The target is a rhodanese-like domain-containing protein from Hymenobacter.

Target sequence: MVVLDVRTPEEFSTGHLRGAQNLNFRDPNFPSLLAGLDTTKTYVLYCASGNRSGKASVLMQEKGFRKLVNAGAYKDLKAAGVKTE

Starting nanobody, numbered sequentially along the chain: QVQLVESGGGLAKPGGSLRLSCVATGTFFIILGPGWYRQAPGKDRELVAEITSLGRTNYADSVKGRFTISRDDAKNAVYLQMSDLKSEDTAVYYCNIHVVSIRDGRLGENTYWGQGTRVTVSS

In silico complex, binder last:
Amino acid sequence: MVVLDVRTPEEFSTGHLRGAQNLNFRDPNFPSLLAGLDTTKTYVLYCASGNRSGKASVLMQEKGFRKLVNAGAYKDLKAAGVKTE
Amino acid sequence: QVQLVESGGGLAKPGGSLRLSCVATGTFFIILGPGWYRQAPGKDRELVAEITSLGRTNYADSVKGRFTISRDDAKNAVYLQMSDLKSEDTAVYYCNIHVVSIRDGRLGENTYWGQGTRVTVSS
């Protein structure tokens, strides 16, 4: 299972879920960055509000990823007790 | 701790319909990738239908056009509508779910199987 933070590097640096990988959805190369990911794994995506992670999930499904979760907003996951760093 | 409750099986005549239900209860964040499997006597368990968290479905060729999988995330439920039933559909049907949960400040995933519900199709 891989946790993807699809926020900007600036947002990521101010606080993120422990062990999350940053993959900036607003990077024009985002679709190309997906090519390095194992499509058989489970991906849990979050961003600031859930909007970018929702759009990223749809794009990843179109590229053959099958186990995708839009986990919504960073602040909600933090409030639910997920550790941050 | 997740429990699955399967229901809706039983006896049907050829051409008939049944609706299977699988309701997940317990502590978890979200269900992803749930499916229905079946096992006929003397055969291996096979995938019947599955549905992703984004709603994409996949069916065994033998049931395409006759069976429909659906999910209700508000109820944590997965359904299998079986129509135009045939004798070869006779099997024990199992619900399978993957869950993501939060435990000790970490996200994790687990897989759960139902105990099975029998479907018998005979004249």

All structures and binding outcomes here are predictions, with no affinity measurements behind them.

Trial 1 makes three mutations in the binder's CDR3: isoleucine 102 to tyrosine, glycine 105 to alanine and leucine 107 to proline. The design ranks far worse than the starting nanobody, which remains the baseline. Originally, Ile102 rests on target Val82, Leu107 meets target Val3, and Gly105 forms a backbone-to-backbone hydrogen bond with target Lys83. The mutant cannot be placed reliably. Alanine and proline both restrict the backbone, so the loop may no longer adopt its fitted shape.

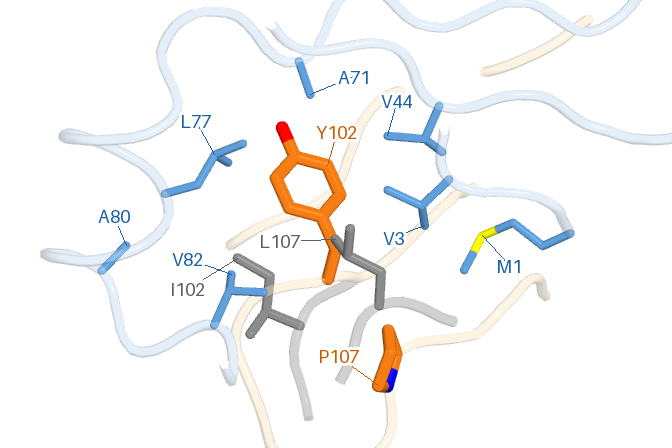
Isoleucine 102 to tyrosine and leucine 107 to proline, with old side chains gray, new ones orange and target residues, including Val3, Val44 and Val82, blue. Throughout, dashed lines are the polar contacts of just the one model drawn; the text goes by what most predictions agree on, which may be fewer bonds.

Trial 2 changes threonine 52 to tyrosine in CDR2 and isoleucine 102 to phenylalanine. Predicted binding is weaker. Binder Phe102 keeps target Val82 and adds Gly81, but Tyr52 trades threonine's hydrogen bond with target Gln61 for contact with Arg66. The salt bridge from binder Glu50 to that arginine disappears, as does the contact of binder Phe29 with target Leu77. These losses may outweigh the added packing.

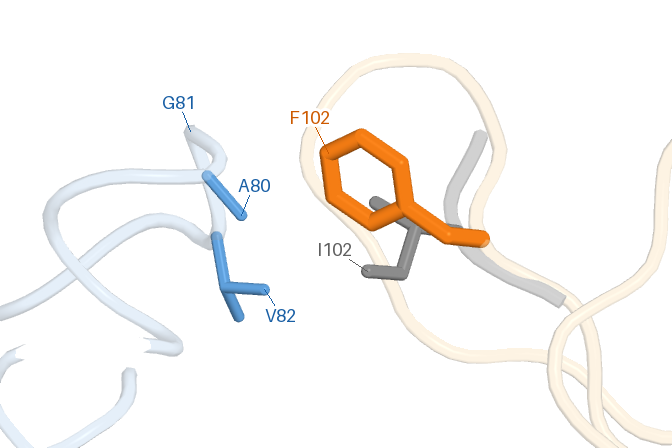
Isoleucine 102 to phenylalanine beside target Ala80, Gly81 and Val82.

Trial 3 combines leucine 54 to histidine, histidine 98 to glutamate and isoleucine 102 to phenylalanine, and scores far below the baseline. Binder His54 hydrogen-bonds to target Gln61 and reaches Leu68 but leaves Ser57. Glu98 forms a salt bridge with target Lys67, and Phe102 again adds Gly81. However, binder Thr52 loses its bond to Gln61, and binder Phe29 leaves target Ala71 and Leu77. The new polar pairs, which must compete with water, apparently do not compensate.

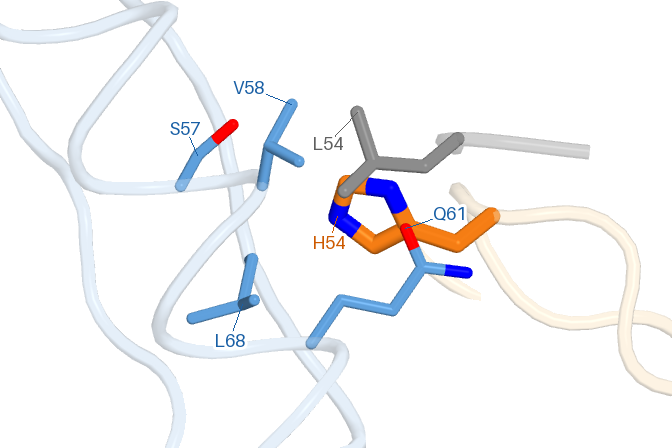
Leucine 54 to histidine near target Ser57, Gln61 and Leu68.

Trial 4 mutates valine 100 to serine, glycine 105 to proline and leucine 107 to tryptophan. It ranks far worse, and no dependable complex emerges. Serine removes the hydrophobic side chain that met target Val44, proline lacks the amide hydrogen of the glycine that paired with target Lys83, and tryptophan may crowd the space by target Val3. Any of these could be responsible.

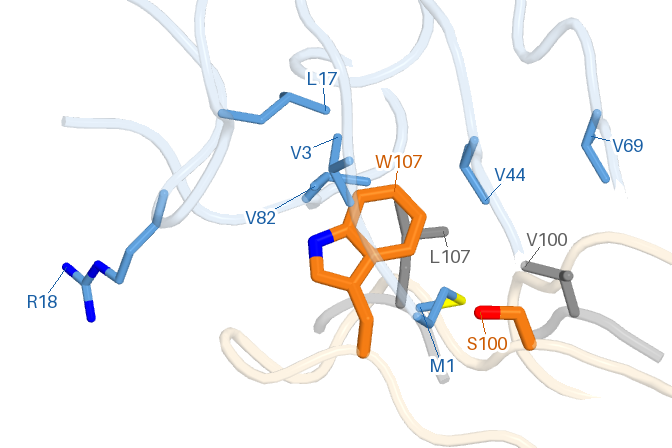
Leucine 107 to tryptophan and valine 100 to serine near target Val3, Val44 and Val69.

In trial 5, glutamate 50 to glycine and serine 53 to threonine leave the ranking about level, and the baseline is kept. Binder Thr53 preserves serine's hydrogen bond to the backbone of target Leu68. Gly50 gives up the salt bridge with target Arg66, which suggests that this charge pair contributes little.

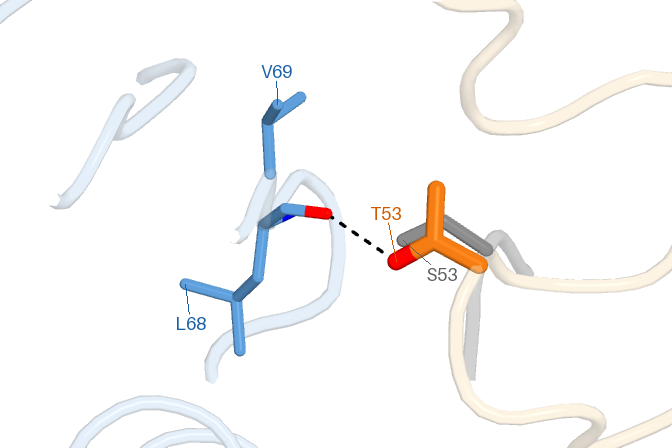
Serine 53 to threonine beside target Leu68 and Val69.

Trial 6 changes phenylalanine 29 to tyrosine in CDR1 and glycine 108 to isoleucine in CDR3. Predicted binding is essentially unchanged, so neither mutation is retained. Binder Tyr29 keeps the ring's contacts with target Ala71 and Leu77 and adds a hydrogen bond to the Ala71 backbone, without evident benefit. Ile108, like the glycine, only grazes target Met1.

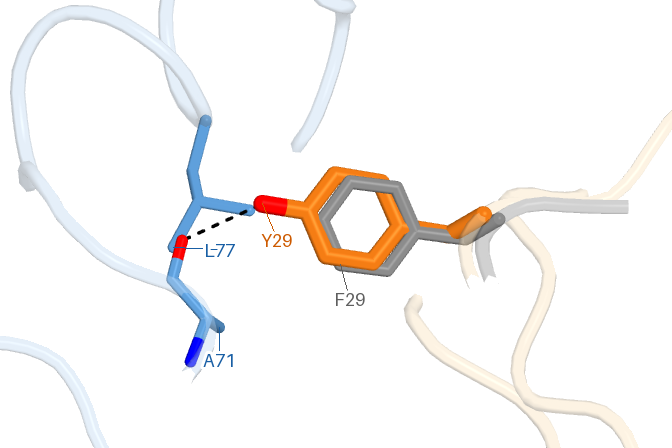
Phenylalanine 29 to tyrosine beside target Ala71 and Leu77.

Trial 7 introduces phenylalanine 29 to isoleucine, leucine 54 to isoleucine and valine 100 to threonine, and scores below the baseline. Each position gives something up: binder Ile29 loses target Ala71 and Leu77, Ile54 keeps Gln61 but loses Ser57, and Thr100 only brushes Val44 and Val69. The polar links of binder Glu50 and Thr52 also vanish. The likely cause is a generally looser fit.

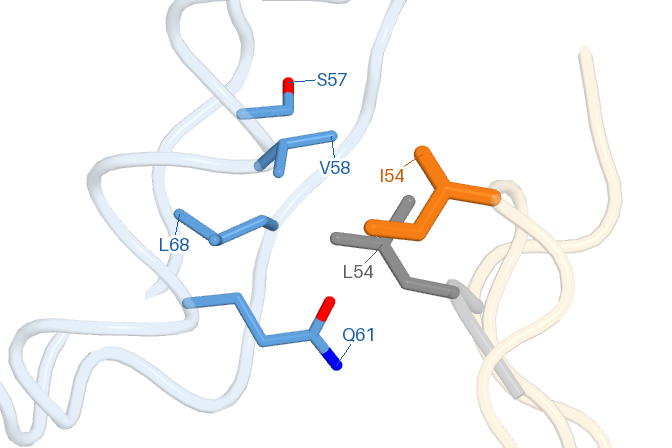
Leucine 54 to isoleucine near target Ser57, Val58 and Gln61.

Trial 8 tests isoleucine 102 to leucine, leucine 107 to tyrosine and glutamate 109 to tyrosine. The result ranks far worse. In the baseline, these residues meet target Val82, Val3 and Met1, respectively, and Glu109 also hydrogen-bonds to target Thr42. The mutant's placement is too uncertain to read contacts from, though two new rings may overload this stretch of CDR3.

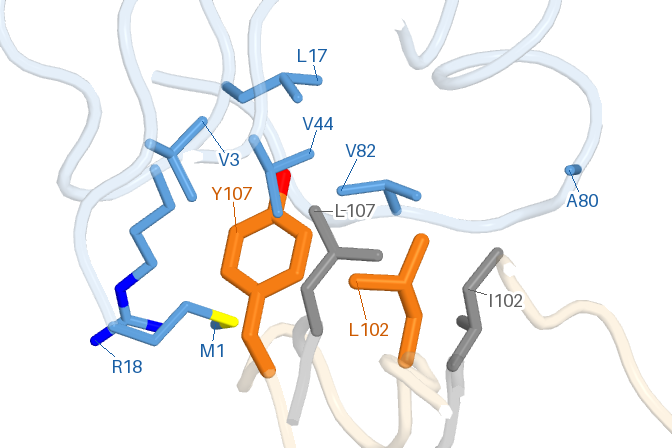
Leucine 107 to tyrosine and isoleucine 102 to leucine near target Val3, Val44 and Val82.

Trial 9 changes histidine 98 to leucine and leucine 107 to phenylalanine. Predicted binding is stronger, and this design becomes the baseline. Binder Leu98 lies against target Lys67, which histidine hardly reached; the hydrocarbon stem of a lysine can suit such a partner. Where leucine met target Val3, Phe107 spans Met1, Val44, Leu77 and Val82, although binder Val100 lets go of Val44. Fuller coverage of this hydrophobic patch is a plausible source of the gain, but the mutations are not tested separately.

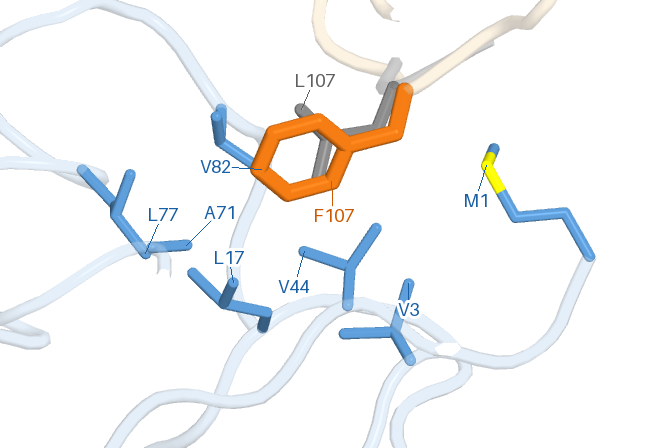
Leucine 107 to phenylalanine among target Met1, Val44, Leu77 and Val82.

Trial 10, with leucine 32 to tyrosine in CDR1 and leucine 98 to valine, ranks worse than this baseline. Binder Tyr32 keeps target Val69 but exchanges Lys67 for Thr42, and the shorter Val98 also falls away from Lys67. Binder Phe29 loses target Val69 and Ala71. Uncovering the lysine from both sides may account for part of the decline.

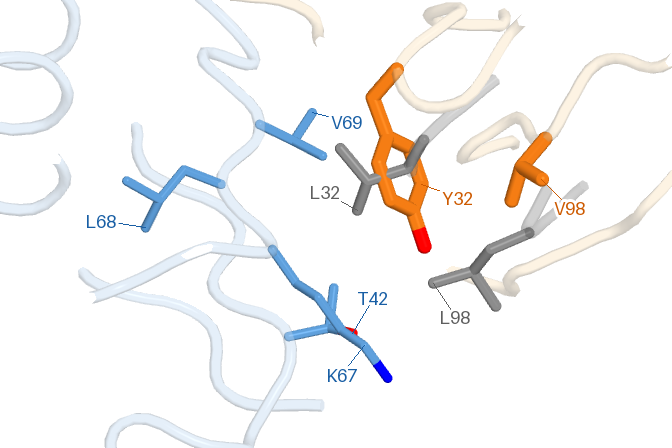
Leucine 32 to tyrosine and leucine 98 to valine near target Thr42, Lys67 and Val69.

Trial 11 mutates glutamate 50 to glutamine and leucine 54 to tyrosine, and predicted binding weakens. Binder Glu50 was only marginally touching target Arg66, so detaching it probably costs little. Tyr54 still meets target Gln61, but its neighbors lose hydrogen bonds: Thr52 and Arg56 to Gln61, and Ser53 to the backbone of target Leu68. The larger ring may push CDR2 out of position.

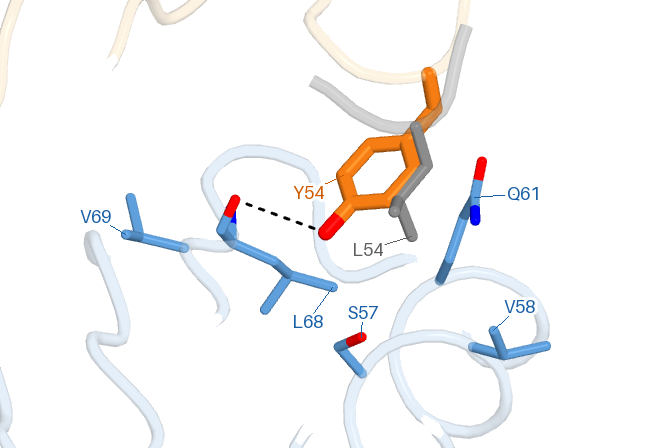
Leucine 54 to tyrosine near target Ser57, Gln61 and Leu68.

Trial 12 pairs glycine 105 to lysine with phenylalanine 107 to tyrosine. It scores far below the baseline and yields no trustworthy binding geometry. Lysine would add a positive charge where glycine bonded to target Lys83, and tyrosine would bring a hydroxyl into the hydrophobic patch around target Val44 and Leu77. Either is a plausible mismatch.

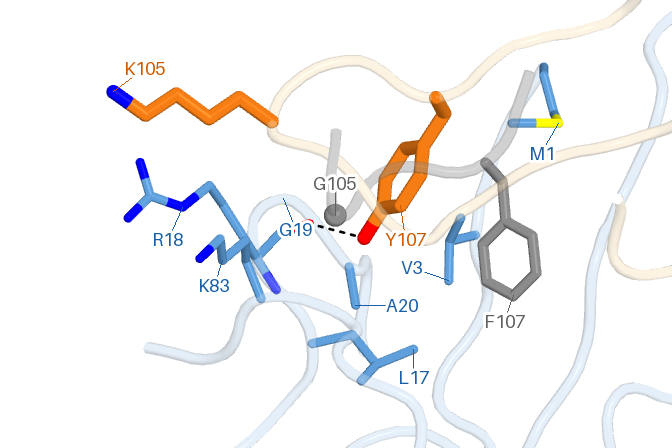
Phenylalanine 107 to tyrosine and glycine 105 to lysine near target Met1, Val3 and Lys83.

In trial 13, leucine 32 to serine and leucine 54 to valine give a design that ranks worse. Both smaller side chains disengage, binder Ser32 from target Lys67 and Val69, and Val54 from target Gln61. Binder Ser53 and Arg56 lose their hydrogen bonds to the target backbone, and Ile30 leaves Val69. New contacts from binder Ile31 and Val100 seem insufficient to offset this.

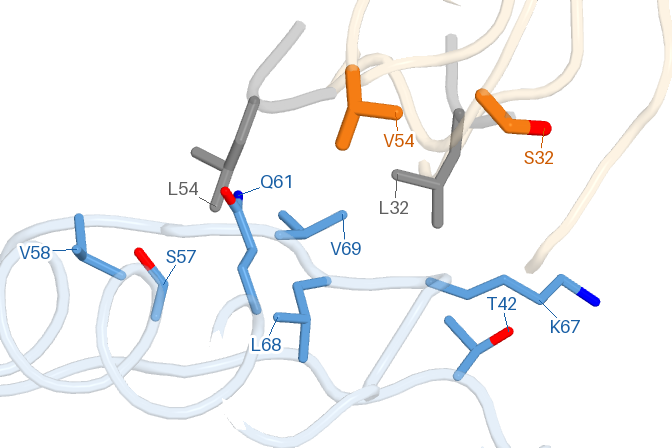
Leucine 32 to serine and leucine 54 to valine near target Gln61, Lys67 and Val69.

Trial 14 changes leucine 32 to tryptophan and valine 100 to tryptophan. Predicted binding is far weaker, and the model settles on no credible arrangement. Both original residues lie near target Val69, Leu32 directly against it and Val100 more loosely, so two large rings probably cannot share that space.

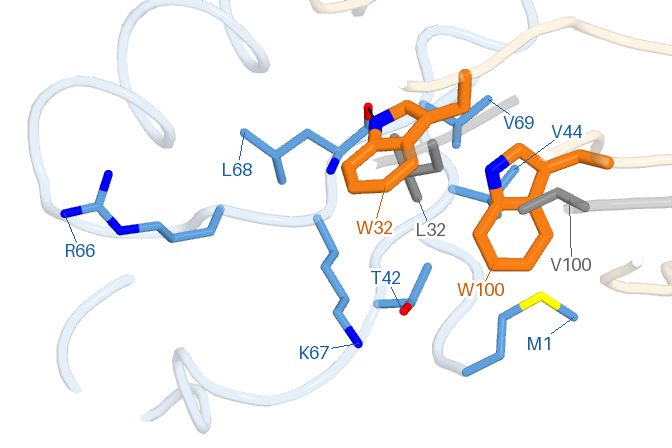
Leucine 32 to tryptophan and valine 100 to tryptophan near target Val44, Lys67 and Val69.

Trial 15 combines phenylalanine 29 to tyrosine with phenylalanine 107 to glycine and ranks far worse. The binder shifts on the target, neither mutated residue holds a lasting contact, and binder Gly105 loses its bond to target Lys83. Because Tyr29 was tolerated in trial 6, removing the ring at 107 from the hydrophobic patch is the likelier cause.

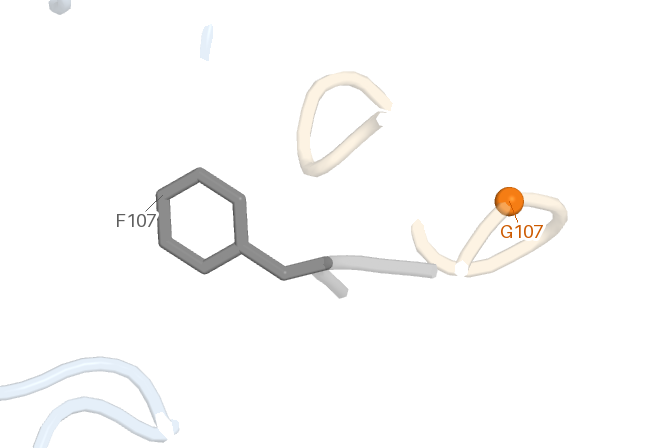
Phenylalanine 107 to glycine, with the old binder overlaid on the new pose and no target residue near enough to draw.

Trial 16 makes the mutations serine 53 to tyrosine, leucine 98 to glutamate and glutamate 109 to proline. It falls far below the baseline. Binder Tyr53 gives up serine's hydrogen bond but lies along target Leu68, Val69 and Asn70, bonding to the Asn70 backbone. Glu98 scarcely reaches target Lys67, and Pro109 keeps target Met1 but loses the hydrogen bond to Thr42. Binder Phe29 and Thr52 also lose contacts. The CDR3 losses may be what outweighs the tyrosine's broader footprint.

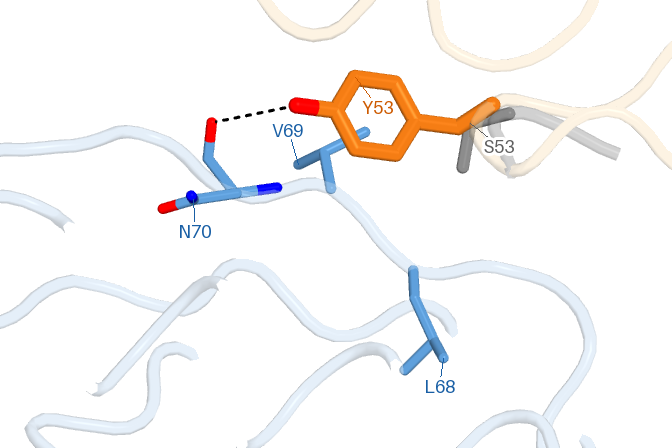
Serine 53 to tyrosine beside target Leu68, Val69 and Asn70.

Trial 17 changes glycine 33 to leucine in CDR1 and arginine 106 to phenylalanine in CDR3. The design ranks better and becomes the baseline. Neither original residue had a stable partner, whereas binder Leu33 now meets target Lys67, and Phe106 lies against target Arg18 and Lys83. Binder Leu32 also gains target Leu68, and Thr52 gains Arg66. Both the added packing and the removal of a positive charge near basic target residues could contribute.

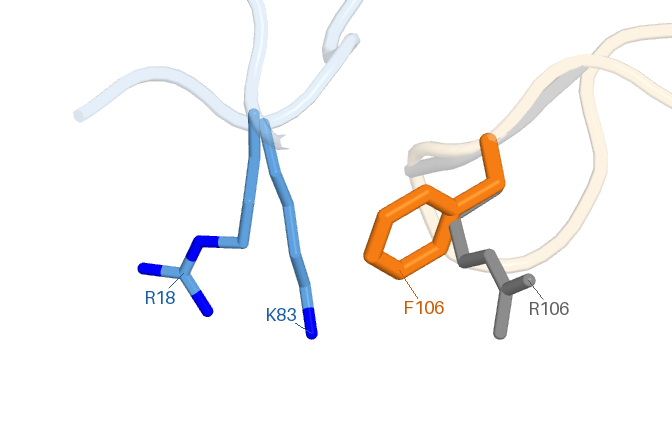
Arginine 106 to phenylalanine beside target Arg18 and Lys83.

Trial 18 introduces leucine 32 to alanine, serine 53 to tyrosine and phenylalanine 106 to leucine. Predicted binding is stronger, and all three are carried into the baseline. Binder Ala32 retains only a light touch on target Leu68 and Val69, while Tyr53 replaces serine's hydrogen bond with packing against Val69 and Asn70. Leu106 has no consistent partner, and Leu33 leaves target Lys67, but binder Val100 regains target Val44 and Phe107 adds Val3. The contacts do not fully explain the gain, though the smaller residue at 32 may let the tyrosine and CDR3 seat more closely.

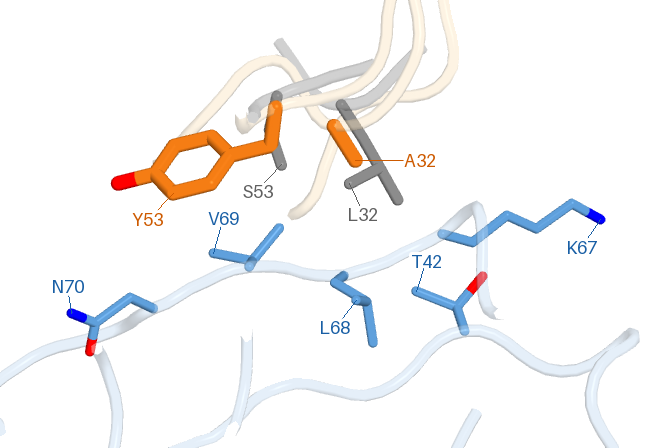
Leucine 32 to alanine and serine 53 to tyrosine near target Leu68, Val69 and Asn70.

Trial 19 mutates tyrosine 53 to leucine and leucine 98 to phenylalanine, and scores far below the baseline. Binder Leu53 merely skims the target strand at Val69 and Asn70, and Thr52 loses target Arg66. Phe98 keeps target Lys67 and adds Thr42. Loss of the tyrosine's flat contact surface may matter, although crowding at 98 cannot be excluded.

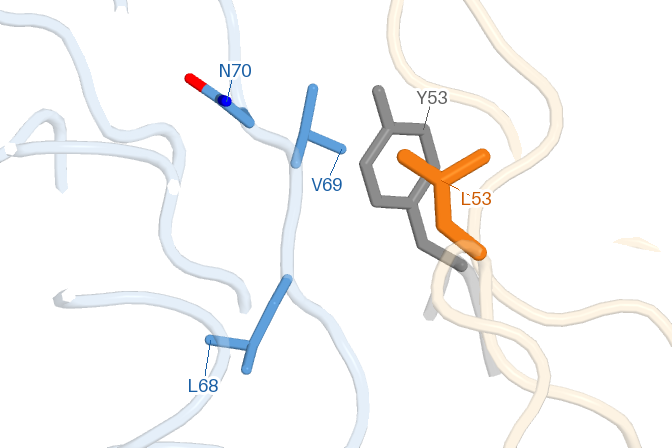
Tyrosine 53 to leucine beside target Leu68, Val69 and Asn70.

The best design overall is that of trial 18, which carries Ala32, Leu33, Tyr53, Leu98, Leu106 and Phe107. It ranks far better than the starting nanobody, and its interface is predicted with confidence.

Final sequence: QVQLVESGGGLAKPGGSLRLSCVATGTFFIIALPGWYRQAPGKDRELVAEITYLGRTNYADSVKGRFTISRDDAKNAVYLQMSDLKSEDTAVYYCNILVVSIRDGLFGENTYWGQGTRVTVSS

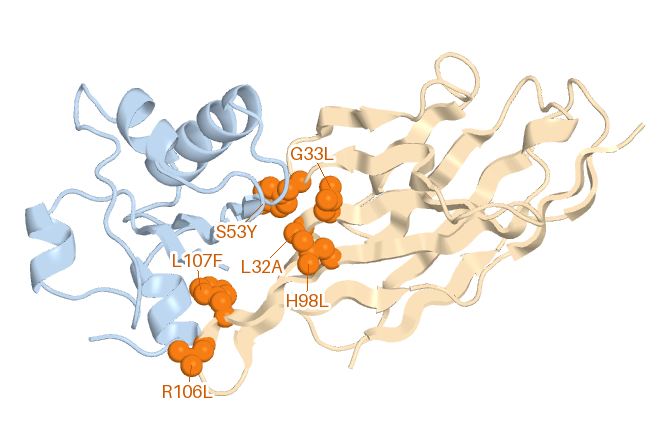
The final complex, with the target pale blue, the binder pale orange and the side chains that differ from the start shown as orange spheres.

For this target, the predictions favor covering the hydrophobic patch of Met1, Val3, Val44, Leu77 and Val82 with phenylalanine at binder position 107, flanked by aliphatic Val100 and Ile102 and an aromatic ring at 29. Along the target's Lys67 to Asn70 stretch, they favor leucine at binder position 98 and tyrosine at 53, the latter in combination with alanine at 32, with Ile30 against target Val69. Binder Leu54 suits the helix bearing target Ser57, Val58 and Gln61. The polar links to preserve run from binder Thr52 and Arg56 to target Gln61, from Gly105 to Lys83, and from Glu109 to Thr42. An uncharged residue is preferred at binder position 106, while the salt bridge from Glu50 appears dispensable.

The predictions disfavor designs that replace binder Gly105 or Leu54, put glutamate at 98, place large rings at 32 or 100, or use glycine, proline, tyrosine or tryptophan at 107. Every trial changes several residues at once, so these preferences are inferred from combinations.